Biochemist: The target here is a DUF2949 domain-containing protein from Cyanophyceae, the cyanobacteria. What does the site look like?

Structural biologist: It is mostly helical. The helices contribute greasy residues, such as Met50, Trp53, Leu63 and Phe67, beside charged ones: Glu33, Lys40, Arg60 and Asp64. Loops around Thr28, Lys45 to Pro47 and Gly56-Leu57 complete it.

Biochemist: The binder is a nanobody, numbered sequentially along the chain. Here are the two starting sequences.
Target: MTTSQGQEIMEFNLQVTELGRFLQEELTISPAEISLVMQKQEELKAPIPMLLWQYGLVSRSRLDHLFDWLESQN
Starting nanobody: QVQLVESGGGLVQAGGSLRLSCAASGFTSGNTVTHWYRQAPGKEREWVAAISSDGDFIHYADSVKGRFTISRDNAKNTVYLQMNSLKPEDTAVYYCNVNEILRRGVAESYWGQGTQVTVSS

Predicted starting complex, target first:
């Protein structure tokens, strides 16, 4: 079995990634709401923070913190 | 009834500038997010920029950062896209998309008919 480089490294469920942990734990966004945002991101290609704002899932002040966090992860 | 009308497109030489407008009519104020998208012939629609209704939250695609500026005039219910240093690859139909936030997890989405931008070399 030689799948060490495989799909698991390249395809993370957002809910188990650092971003997903941040959204759920720091911003109190539910797994269902994350699924909605992921579906819309795939359809629209808009940035995840703008979609979170668009669906009323984050306050304006928390959105600034999310952008700061995202920049620190790059 | 809600209508979005884009304007300001046209033919311009590379290095030139255009200002697009997205004028809204028929919907009430509220928490909205306005996006600009563009679509070149034979390509998928590409996200360009977005602005929140209070103007404080703005984000750009990397391909346009430093050249395009999104802004809004709430008295006129209009969002602008100032496009400077235009390149032939900016040639596309530009669409505005307004999303009104109704409640947590729910938004209503509206699209304009688009305005053509053509950048010649």
């Amino acid at each position: 079995m030689t799948t060490s480089q495989g799909q698991e490294i390249m395809e993370f469920n957002l809910q188990v990634t650092e971003l997903g942990r941040f959204l759920q734990e720091e911003l109190t966004i539910s797994p269902a709401e994350i699924s909605l945002v992921m579906q819309k991101q795939e359809e629209l290609k808009a940035p995840i923070p703008m979609l979170l704002w668009q669906y009323g899932l984050v306050s304006r002040s928390r959105l600034d913190h999310l952008f700061d966090w995202l920049e620190s992860q790059n | 009834q809600v209508q979005l009308v884009e304007s300001g497109g046209g033919l311009v030489q590379a290095g030139g500038s255009l200002r697009l407008s997205c004028a809204a009519s028929g919907f009430t104020s509220g928490n909205t997010v306005t996006h600009w998208y563009r679509q070149a012939p034979g390509k998928e629609r590409e996200w360009v920029a977005a602005i929140s209704s209070d103007g404080d939250f703005i984000h750009y695609a990397d391909s346009v950062k430093g050249r395009f500026t999104i802004s809004r005039d709430n008295a006129k219910n209009t969002v602008y896209l100032q496009m400077n240093s235009l390149k032939p690859e900016d040639t596309a139909v530009y669409y505005c998309n307004v999303n009104e936030i109704l409640r947590r997890g729910v938004a209503e989405s509206y699209w304009g008919q688009g305005t053509q931008v053509t950048v010649s070399s």

Structural biologist: One caution: nobody has measured binding here, and both the structures and the effects we discuss come from a structure prediction model. In the starting model, CDR2 lies over Met50, Trp53, Arg60, Leu63 and Phe67, while CDR3 runs along Glu33, Gln54, Tyr55 and Leu57. Framework residues Tyr37 and Trp47 cover Leu44 to Pro47.

Biochemist: Let's begin with H35N + D54N + V106T, one substitution in each CDR. How does it do?

Structural biologist: This variant ranks far worse, so the starting design remains the working design. Before the change, His35 hydrogen-bonds to the target's Gln54, Asp54 forms a salt bridge with Arg60, and Val106 only grazes Tyr55. Afterwards the model gives no pose it trusts, so the new contacts can't be read. Asn54 has no charge to offer Arg60, which may contribute, but the three changes can't be separated.

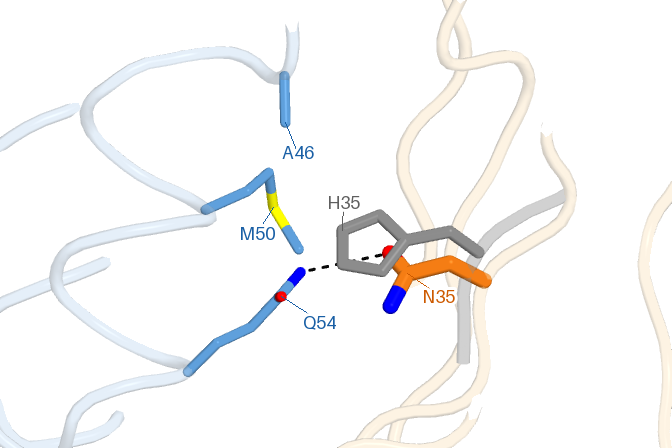
Close-up of H35N near target residues Ala46, Met50 and Gln54, with the old side chain gray, the new one orange and the target's residues blue. Dashes in these pictures mark polar contacts in a single prediction; some don't hold up in repeat predictions, and the text doesn't count them.

Biochemist: Next is F57Y + N99A + L102I. That adds a hydroxyl in CDR2, trims a CDR3 side chain and reshapes another.

Structural biologist: It ranks better and becomes the working design. Phe57 packs against Leu63 and Phe67; Tyr57 packs against Arg60 and Leu63 and hydrogen-bonds to Asp64. Ala99 still packs on Gln54 but gives up Asn99's hydrogen bond to it. Residue 102 has no steady target contact either way. A plausible reason is that tyrosine suits a patch that is part greasy, part polar, though the gain belongs to the trio.

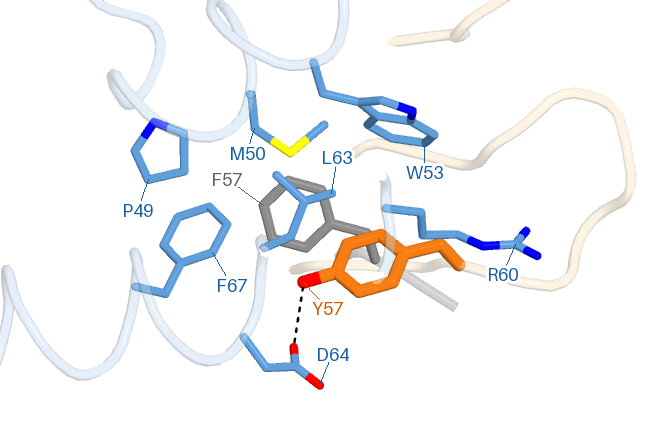
Close-up of F57Y, with target residues Pro49, Met50, Trp53, Arg60, Leu63, Asp64 and Phe67.

Biochemist: Now H59N + I101Y + R104W: one substitution in CDR2 and two in CDR3, including an arginine replaced by tryptophan.

Structural biologist: That combination is predicted to destabilize the complex badly, and it is set aside. In the working design, His59 packs on Phe67 and Ile101 on Gln54. Arg104 pairs with Glu33, hydrogen-bonds to the backbone of Thr28 and packs on Leu57. The variant has no reliable pose. Tryptophan can't replace arginine's charge beside Glu33, a likely cost, but the other two changes may matter too.

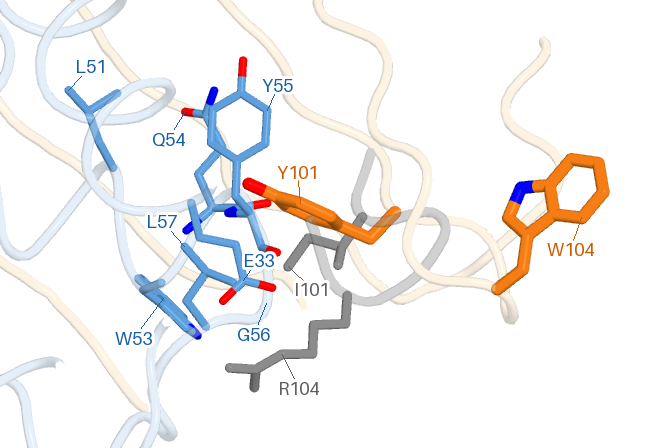
R104W and I101Y laid onto the earlier design's pose, near target residues Glu33, Leu51, Trp53, Gln54, Tyr55, Gly56 and Leu57.

Biochemist: Y57L is a single substitution, exchanging an aromatic ring and hydroxyl for a smaller aliphatic group.

Structural biologist: It ranks about level with the working design, which is kept. Leu57 loses the hydrogen bond to Asp64 but packs on Met50, Trp53, Leu63 and Phe67. Elsewhere, His59 gains Met50, while Ser52 loses Trp53 and Asp54 loses its salt bridge with Arg60. The extra greasy contact perhaps offsets the lost polar ones.

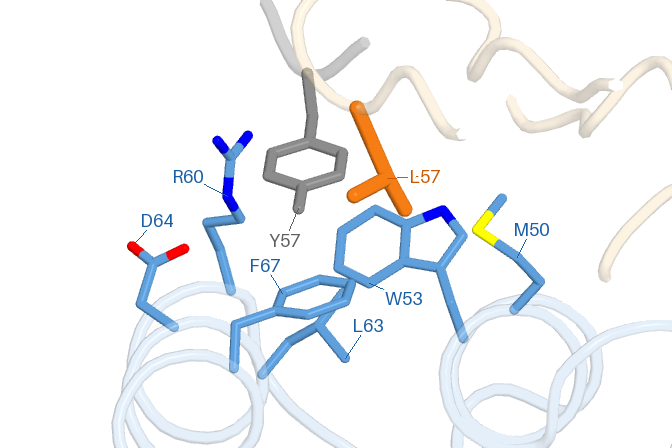
Close-up of Y57L, with target residues Met50, Trp53, Arg60, Leu63, Asp64 and Phe67.

Biochemist: D56E keeps the negative charge in CDR2 and merely lengthens the side chain. Does that matter?

Structural biologist: Yes, this variant ranks worse, and Asp56 stays. Both the old and new side chains only brush Arg60. His59 gains Met50, but the neighboring salt bridge from Asp54 to Arg60 disappears. The longer acid may disturb that pairing. Still, Y57L loses the same salt bridge without dropping in rank, so the contacts don't fully explain the result.

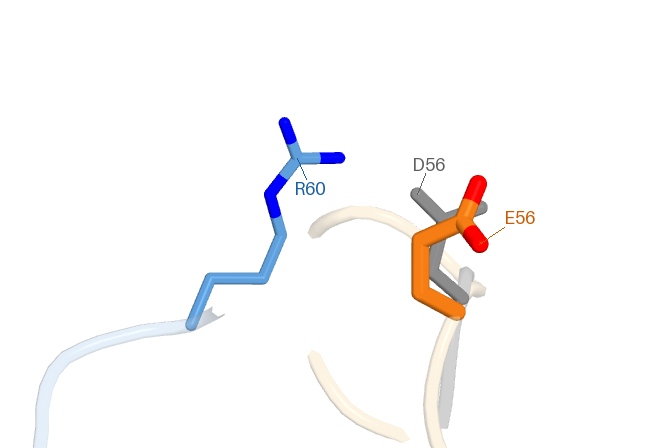
Close-up of D56E near target residue Arg60, with the old binder laid onto the new pose.

Biochemist: What about D54W + Y57V, which puts a large aromatic in place of an acid and a small aliphatic in place of tyrosine?

Structural biologist: The pair is predicted to destabilize the complex, so neither is adopted. Asp54's salt bridge with Arg60 goes, and Trp54 finds no steady target contact. Val57 still packs on Arg60 and Leu63 but lacks the hydrogen bond to Asp64. Losing polar partners on both sides probably hurts, though the shares are unknown.

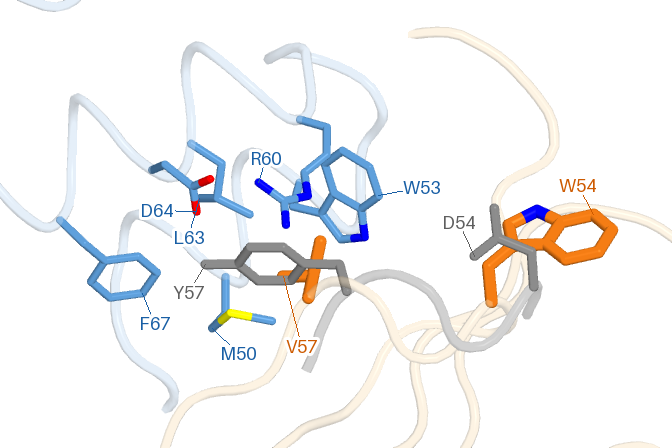
Close-up of Y57V and D54W, with target residues Met50, Trp53, Arg60, Leu63, Asp64 and Phe67.

Biochemist: Then Y57R + I101M + G105P. That brings a positive charge into CDR2 and a proline into CDR3.

Structural biologist: It ranks far worse, leaving the working design unchanged. Arg57 forms a salt bridge with Asp64 and packs on Leu63 and Phe67, yet sits close to the like-charged Arg60. Met101 moves from Gln54 to Tyr55 and Gly56. Pro105 packs on Leu36 but loses the backbone-to-backbone hydrogen bond that Gly105 shares with Tyr55. Both the charge clash and that lost bond are candidate causes.

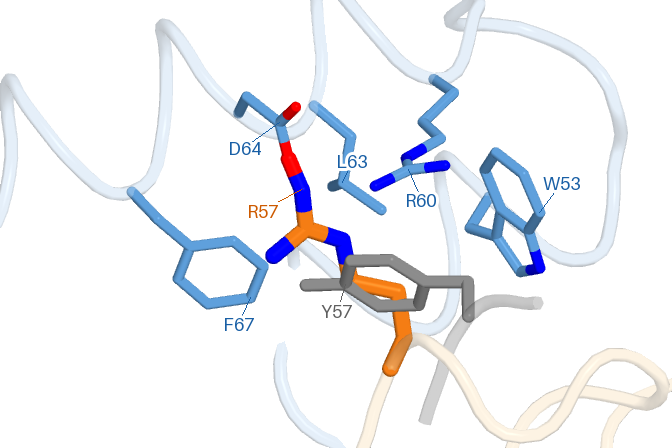
Close-up of Y57R, with target residues Trp53, Arg60, Leu63, Asp64 and Phe67.

Biochemist: D56R + G105R + A107I reverses a charge in CDR2 and enlarges two small CDR3 residues.

Structural biologist: This one ranks worse and is not carried forward, despite some added contacts. Arg105 packs on Glu33 and Leu36, forms a salt bridge with Glu33 and keeps the backbone bond to Tyr55. Ile107 packs on Gln54 and Tyr55, just as Ala107 does. Arg56 reaches Asp64 but lies near Arg60, where like charges should repel. That may be part of the cost.

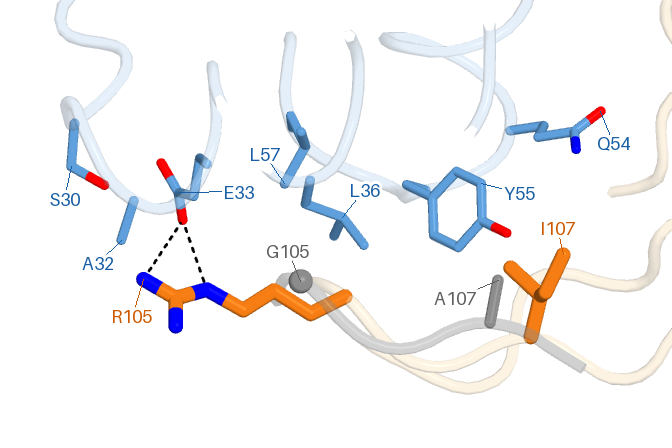
Close-up of G105R and A107I, with target residues Ser30, Ala32, Glu33, Leu36, Gln54, Tyr55 and Leu57.

Biochemist: Y57M + R104L replaces two polar-capable side chains with greasy ones.

Structural biologist: The predicted loss is large, and the working design holds. Met57 packs on Trp53 and Leu63 without the hydrogen bond to Asp64. Leu104 still packs on Leu57, and on Gly56, but can't make Arg104's salt bridge with Glu33 or its hydrogen bond to the Thr28 backbone. The missing charge at 104 is a reasonable suspect, though Met57 changes at the same time.

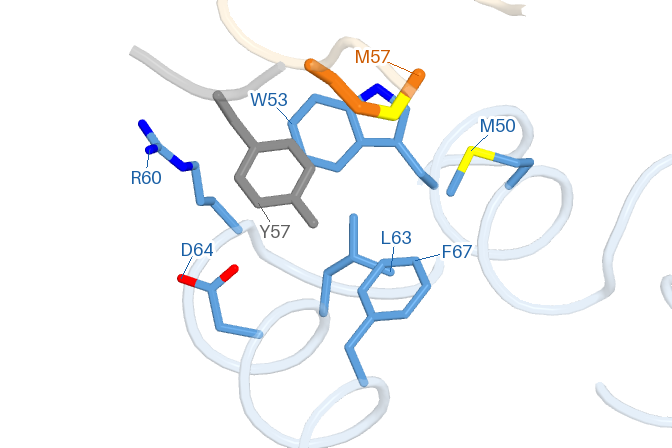
Close-up of Y57M, with target residues Met50, Trp53, Arg60, Leu63, Asp64 and Phe67.

Biochemist: How does R103S + S109E fare? It removes a positive charge from CDR3 and adds a negative one near its end.

Structural biologist: It is predicted to stabilize the complex and becomes the new working design. Residue 103 only skims Tyr55 before and after. Ser109 has no steady target contact, whereas Glu109 forms a salt bridge with Lys40. That opposite-charge pairing offers a natural explanation, but R103S comes along with it and can't be ruled out as a contributor.

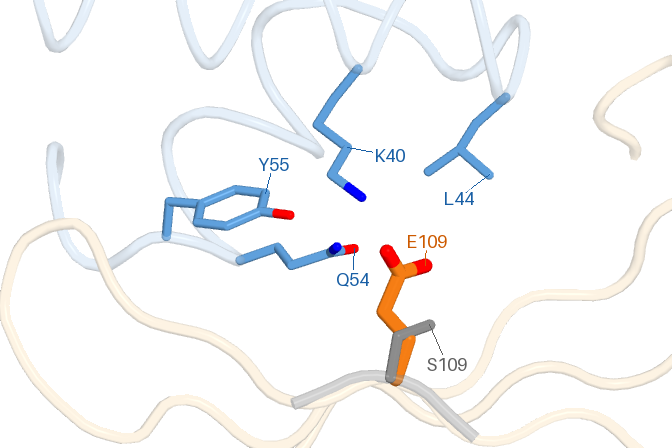
Close-up of S109E, with target residues Lys40, Leu44, Gln54 and Tyr55.

Biochemist: A99L tests a larger greasy side chain in CDR3, on its own.

Structural biologist: It ranks far worse, so Ala99 stays. Leu99 keeps Ala99's packing on Gln54 and adds Tyr55. Val33 also gains Gln54, and Asp56 gains a salt bridge with Arg60. Against that, His35 loses Met50, Tyr37 loses Ala46, and Ser52 loses its hydrogen bond to Arg60. The bulkier side chain may be shifting the binder, trading away contacts elsewhere.

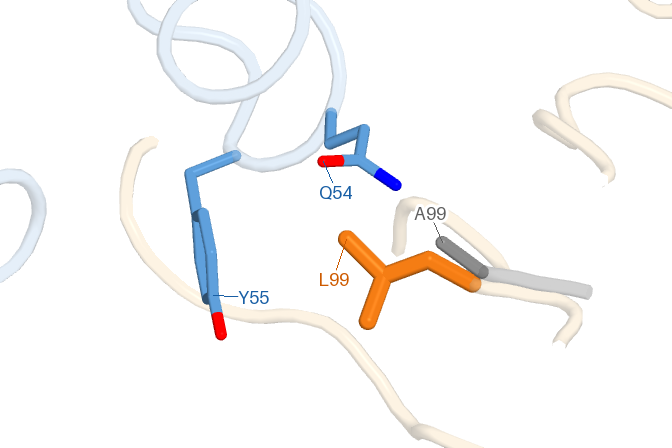
Close-up of A99L, with target residues Gln54 and Tyr55.

Biochemist: And Y57H + S103N + A107V? Histidine is still a ring that can hydrogen-bond.

Structural biologist: Even so, the variant ranks far worse and is dropped. His57 keeps the hydrogen bond to Asp64 and packs on Arg60, Leu63 and Phe67. Asn103 and Val107 touch the same target residues as their predecessors. The losses lie elsewhere: His35 from Met50, Tyr37 from Ala46, and framework Glu44 from its salt bridge with Lys45. These contacts don't clearly account for so large a drop.

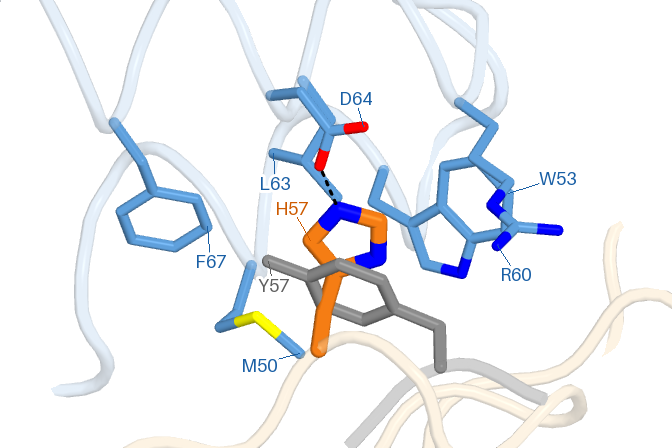
Close-up of Y57H, with target residues Met50, Trp53, Arg60, Leu63, Asp64 and Phe67.

Biochemist: Y57G strips the side chain away altogether.

Structural biologist: It ranks worse, and Tyr57 is retained. Gly57 only grazes Trp53 and Arg60, so the packing on Leu63 and the hydrogen bond to Asp64 are gone. His59 picks up Met50 and Leu63, and Asp56 packs on Arg60, but Ser52 loses its hydrogen bond to Arg60. With no side chain, glycine presumably leaves this patch poorly filled.

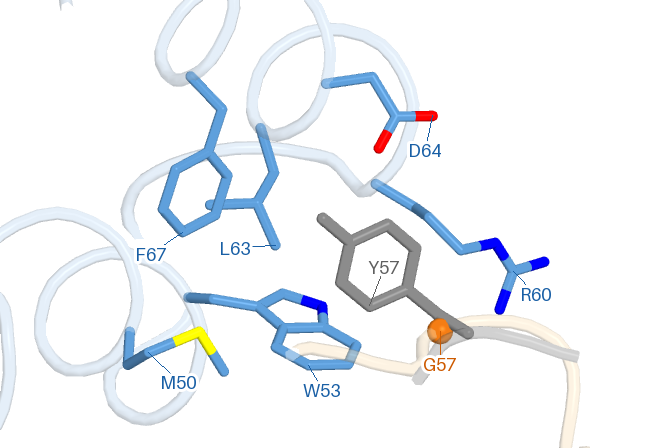
Close-up of Y57G, with target residues Met50, Trp53, Arg60, Leu63, Asp64 and Phe67.

Biochemist: V33I + Y57W + A107Y goes the other way, adding bulk at three positions.

Structural biologist: That is predicted to destabilize the complex strongly, so the working design stands. On paper the contacts grow: Ile33 adds Gln54, and Trp57 packs on Met50, Trp53, Arg60, Leu63 and Phe67. Tyr107 packs on Lys40, Gln54 and Tyr55 and hydrogen-bonds to Gln54. Trp57 does lose the bond to Asp64. Crowding from the combined bulk is possible, but the contacts don't prove it.

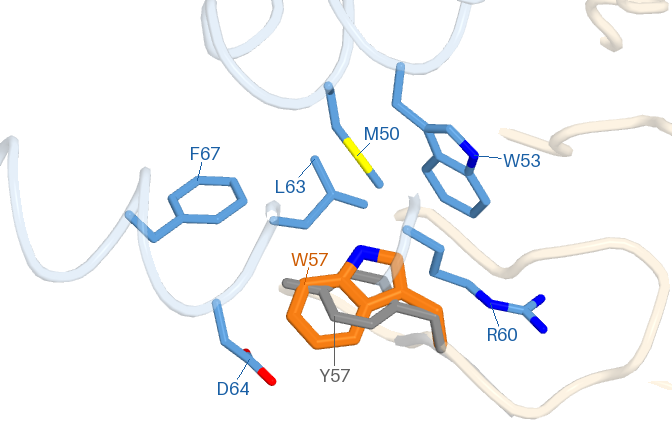
Close-up of Y57W, with target residues Met50, Trp53, Arg60, Leu63, Asp64 and Phe67.

Biochemist: What of S52P + Y57F + A107Y? Here residue 57 returns to the starting phenylalanine.

Structural biologist: It too ranks far worse and goes no further. Phe57 packs on Leu63, Asp64 and Phe67 but has no hydroxyl to hydrogen-bond with Asp64. Pro52 keeps Trp53 but loses Ser52's hydrogen bond to Arg60. Tyr107 packs only on Tyr55, where Ala107 also touches Gln54. Lost polar contacts probably contribute, with no way to divide the blame.

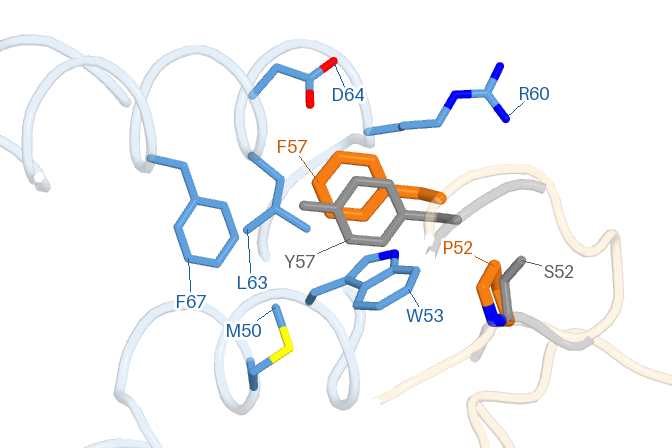
Close-up of Y57F and S52P, with target residues Met50, Trp53, Arg60, Leu63, Asp64 and Phe67.

Biochemist: H59I is a single change in CDR2, from a polar ring to a branched aliphatic.

Structural biologist: It ranks better and is carried forward as the working design. His59 packs on Phe67 alone; Ile59 packs on Pro47, Met50 and Phe67. Val33 gains Met50 and Gln54, and Tyr37 hydrogen-bonds to the backbone of Leu44. Some contacts go, including the salt bridge from Glu44 to Lys45. A greasy side chain likely suits this greasy pocket better.

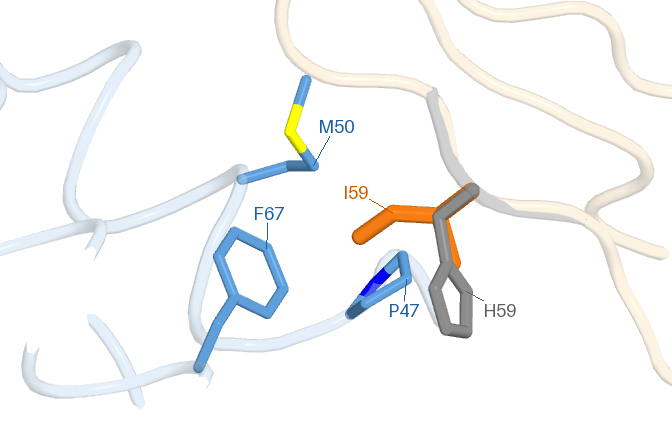
Close-up of H59I near target residues Pro47, Met50 and Phe67, with the old binder laid onto the new pose.

Biochemist: On that background, consider N31Y + Y57E + A99S.

Structural biologist: The variant ranks far worse, and the working design is unchanged. Tyr57 now packs on Met50, Arg60, Leu63, Asp64 and Phe67, with hydrogen bonds to Asp64 and the Arg60 backbone. Glu57 keeps only packing on Trp53 and Arg60. Ser99 gains a hydrogen bond to the Gln54 backbone, and Tyr31 just brushes Trp53, as Asn31 does. An acid is a doubtful fit near Asp64, though all three changes share the result.

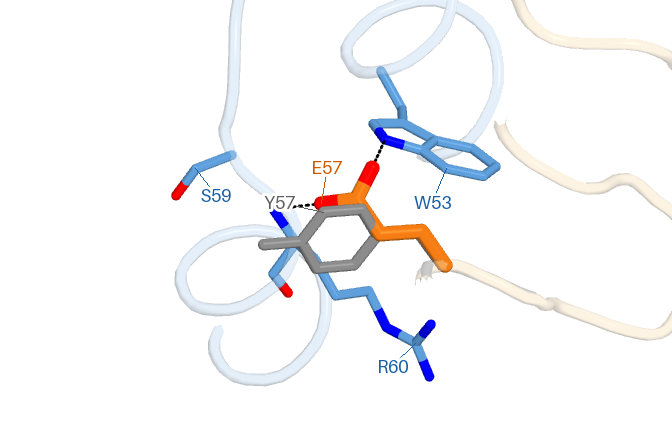
Close-up of Y57E near target residues Trp53, Ser59 and Arg60, with the old binder laid onto the new pose.

Biochemist: Y57N isolates that position again, with a short polar side chain.

Structural biologist: On its own it is predicted to destabilize the complex greatly, so it is rejected. Asn57 packs only on Trp53, losing both hydrogen bonds and the contacts with Met50, Arg60, Leu63, Asp64 and Phe67. Trp47 also lets go of Lys45. Asparagine is probably too small and too polar to cover this patch.

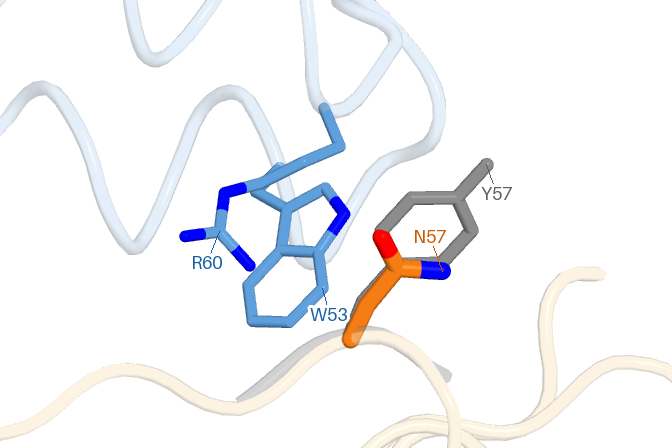
Close-up of Y57N near target residues Trp53 and Arg60, with the old binder laid onto the new pose.

Biochemist: And V33A + D54S, which trims a greasy residue in CDR1 and removes an acid from CDR2?

Structural biologist: It ranks far worse and is not adopted. Ala33 still packs on Met50 and Gln54, but Ser54 merely grazes Arg60, where Asp54 forms a salt bridge. The Thr32 backbone gains a hydrogen bond to Trp53, and Glu109 a salt bridge with Lys40. Losing the charge opposite Arg60 is the clearest deficit, though V33A may add to it.

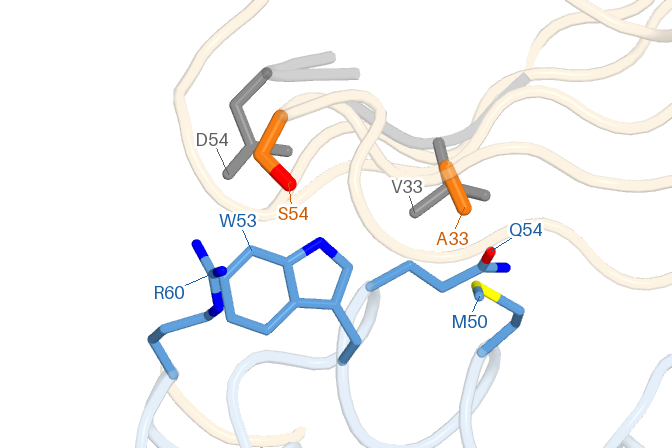
Close-up of V33A and D54S, with target residues Met50, Trp53, Gln54 and Arg60.

Biochemist: So which design comes out on top?

Structural biologist: The one carrying F57Y, H59I, N99A, L102I, R103S and S109E. It ranks far better than the starting design, and its modelled interface is confident.
Final nanobody: QVQLVESGGGLVQAGGSLRLSCAASGFTSGNTVTHWYRQAPGKEREWVAAISSDGDYIIYADSVKGRFTISRDNAKNTVYLQMNSLKPEDTAVYYCNVAEIISRGVAEEYWGQGTQVTVSS

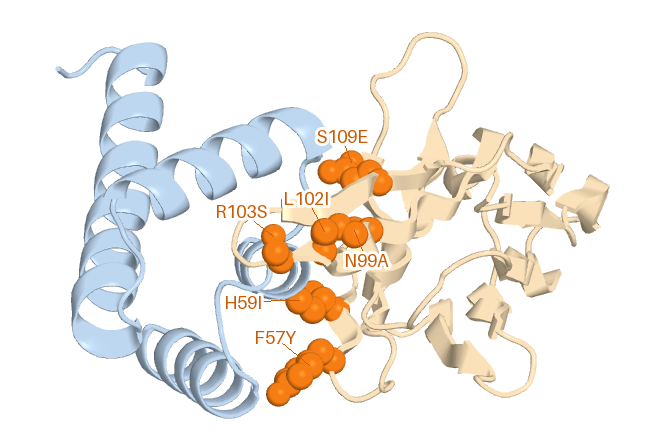
The whole final complex, with the target pale blue, the binder pale orange and the side chains that differ from the start shown as orange spheres.

Biochemist: What does this target want from a binder, then?

Structural biologist: The predictions favor a CDR2 that is both greasy and acidic. At 57, tyrosine covers Leu63 and Phe67 while hydrogen-bonding to Asp64. Leucine ranks level in an earlier background, but glycine and asparagine each rank worse alone. At 59, isoleucine beats histidine against Pro47, Met50 and Phe67. Aspartates at 54 and 56 face Arg60: even D56E ranks worse, and every variant replacing Asp54 does too, always alongside other changes.

Biochemist: And CDR3?

Structural biologist: Keep 99 small, since leucine there costs a lot by itself. Keep Arg104 for Glu33; both variants that replace it rank far worse, though never as single changes. Glu109 looks useful near Lys40 and Tyr55, with the caveat that it arrives with R103S. Gly105 and Ala107 are best left alone, as their replacements appear only in losing combinations.

Biochemist: And what should a designer avoid?

Structural biologist: Positive charge beside Arg60, loss of the acids facing it, and bulk added just to gain contacts. Several variants here touch more of the target and still rank worse, so a longer contact list is no guarantee of a better predicted complex.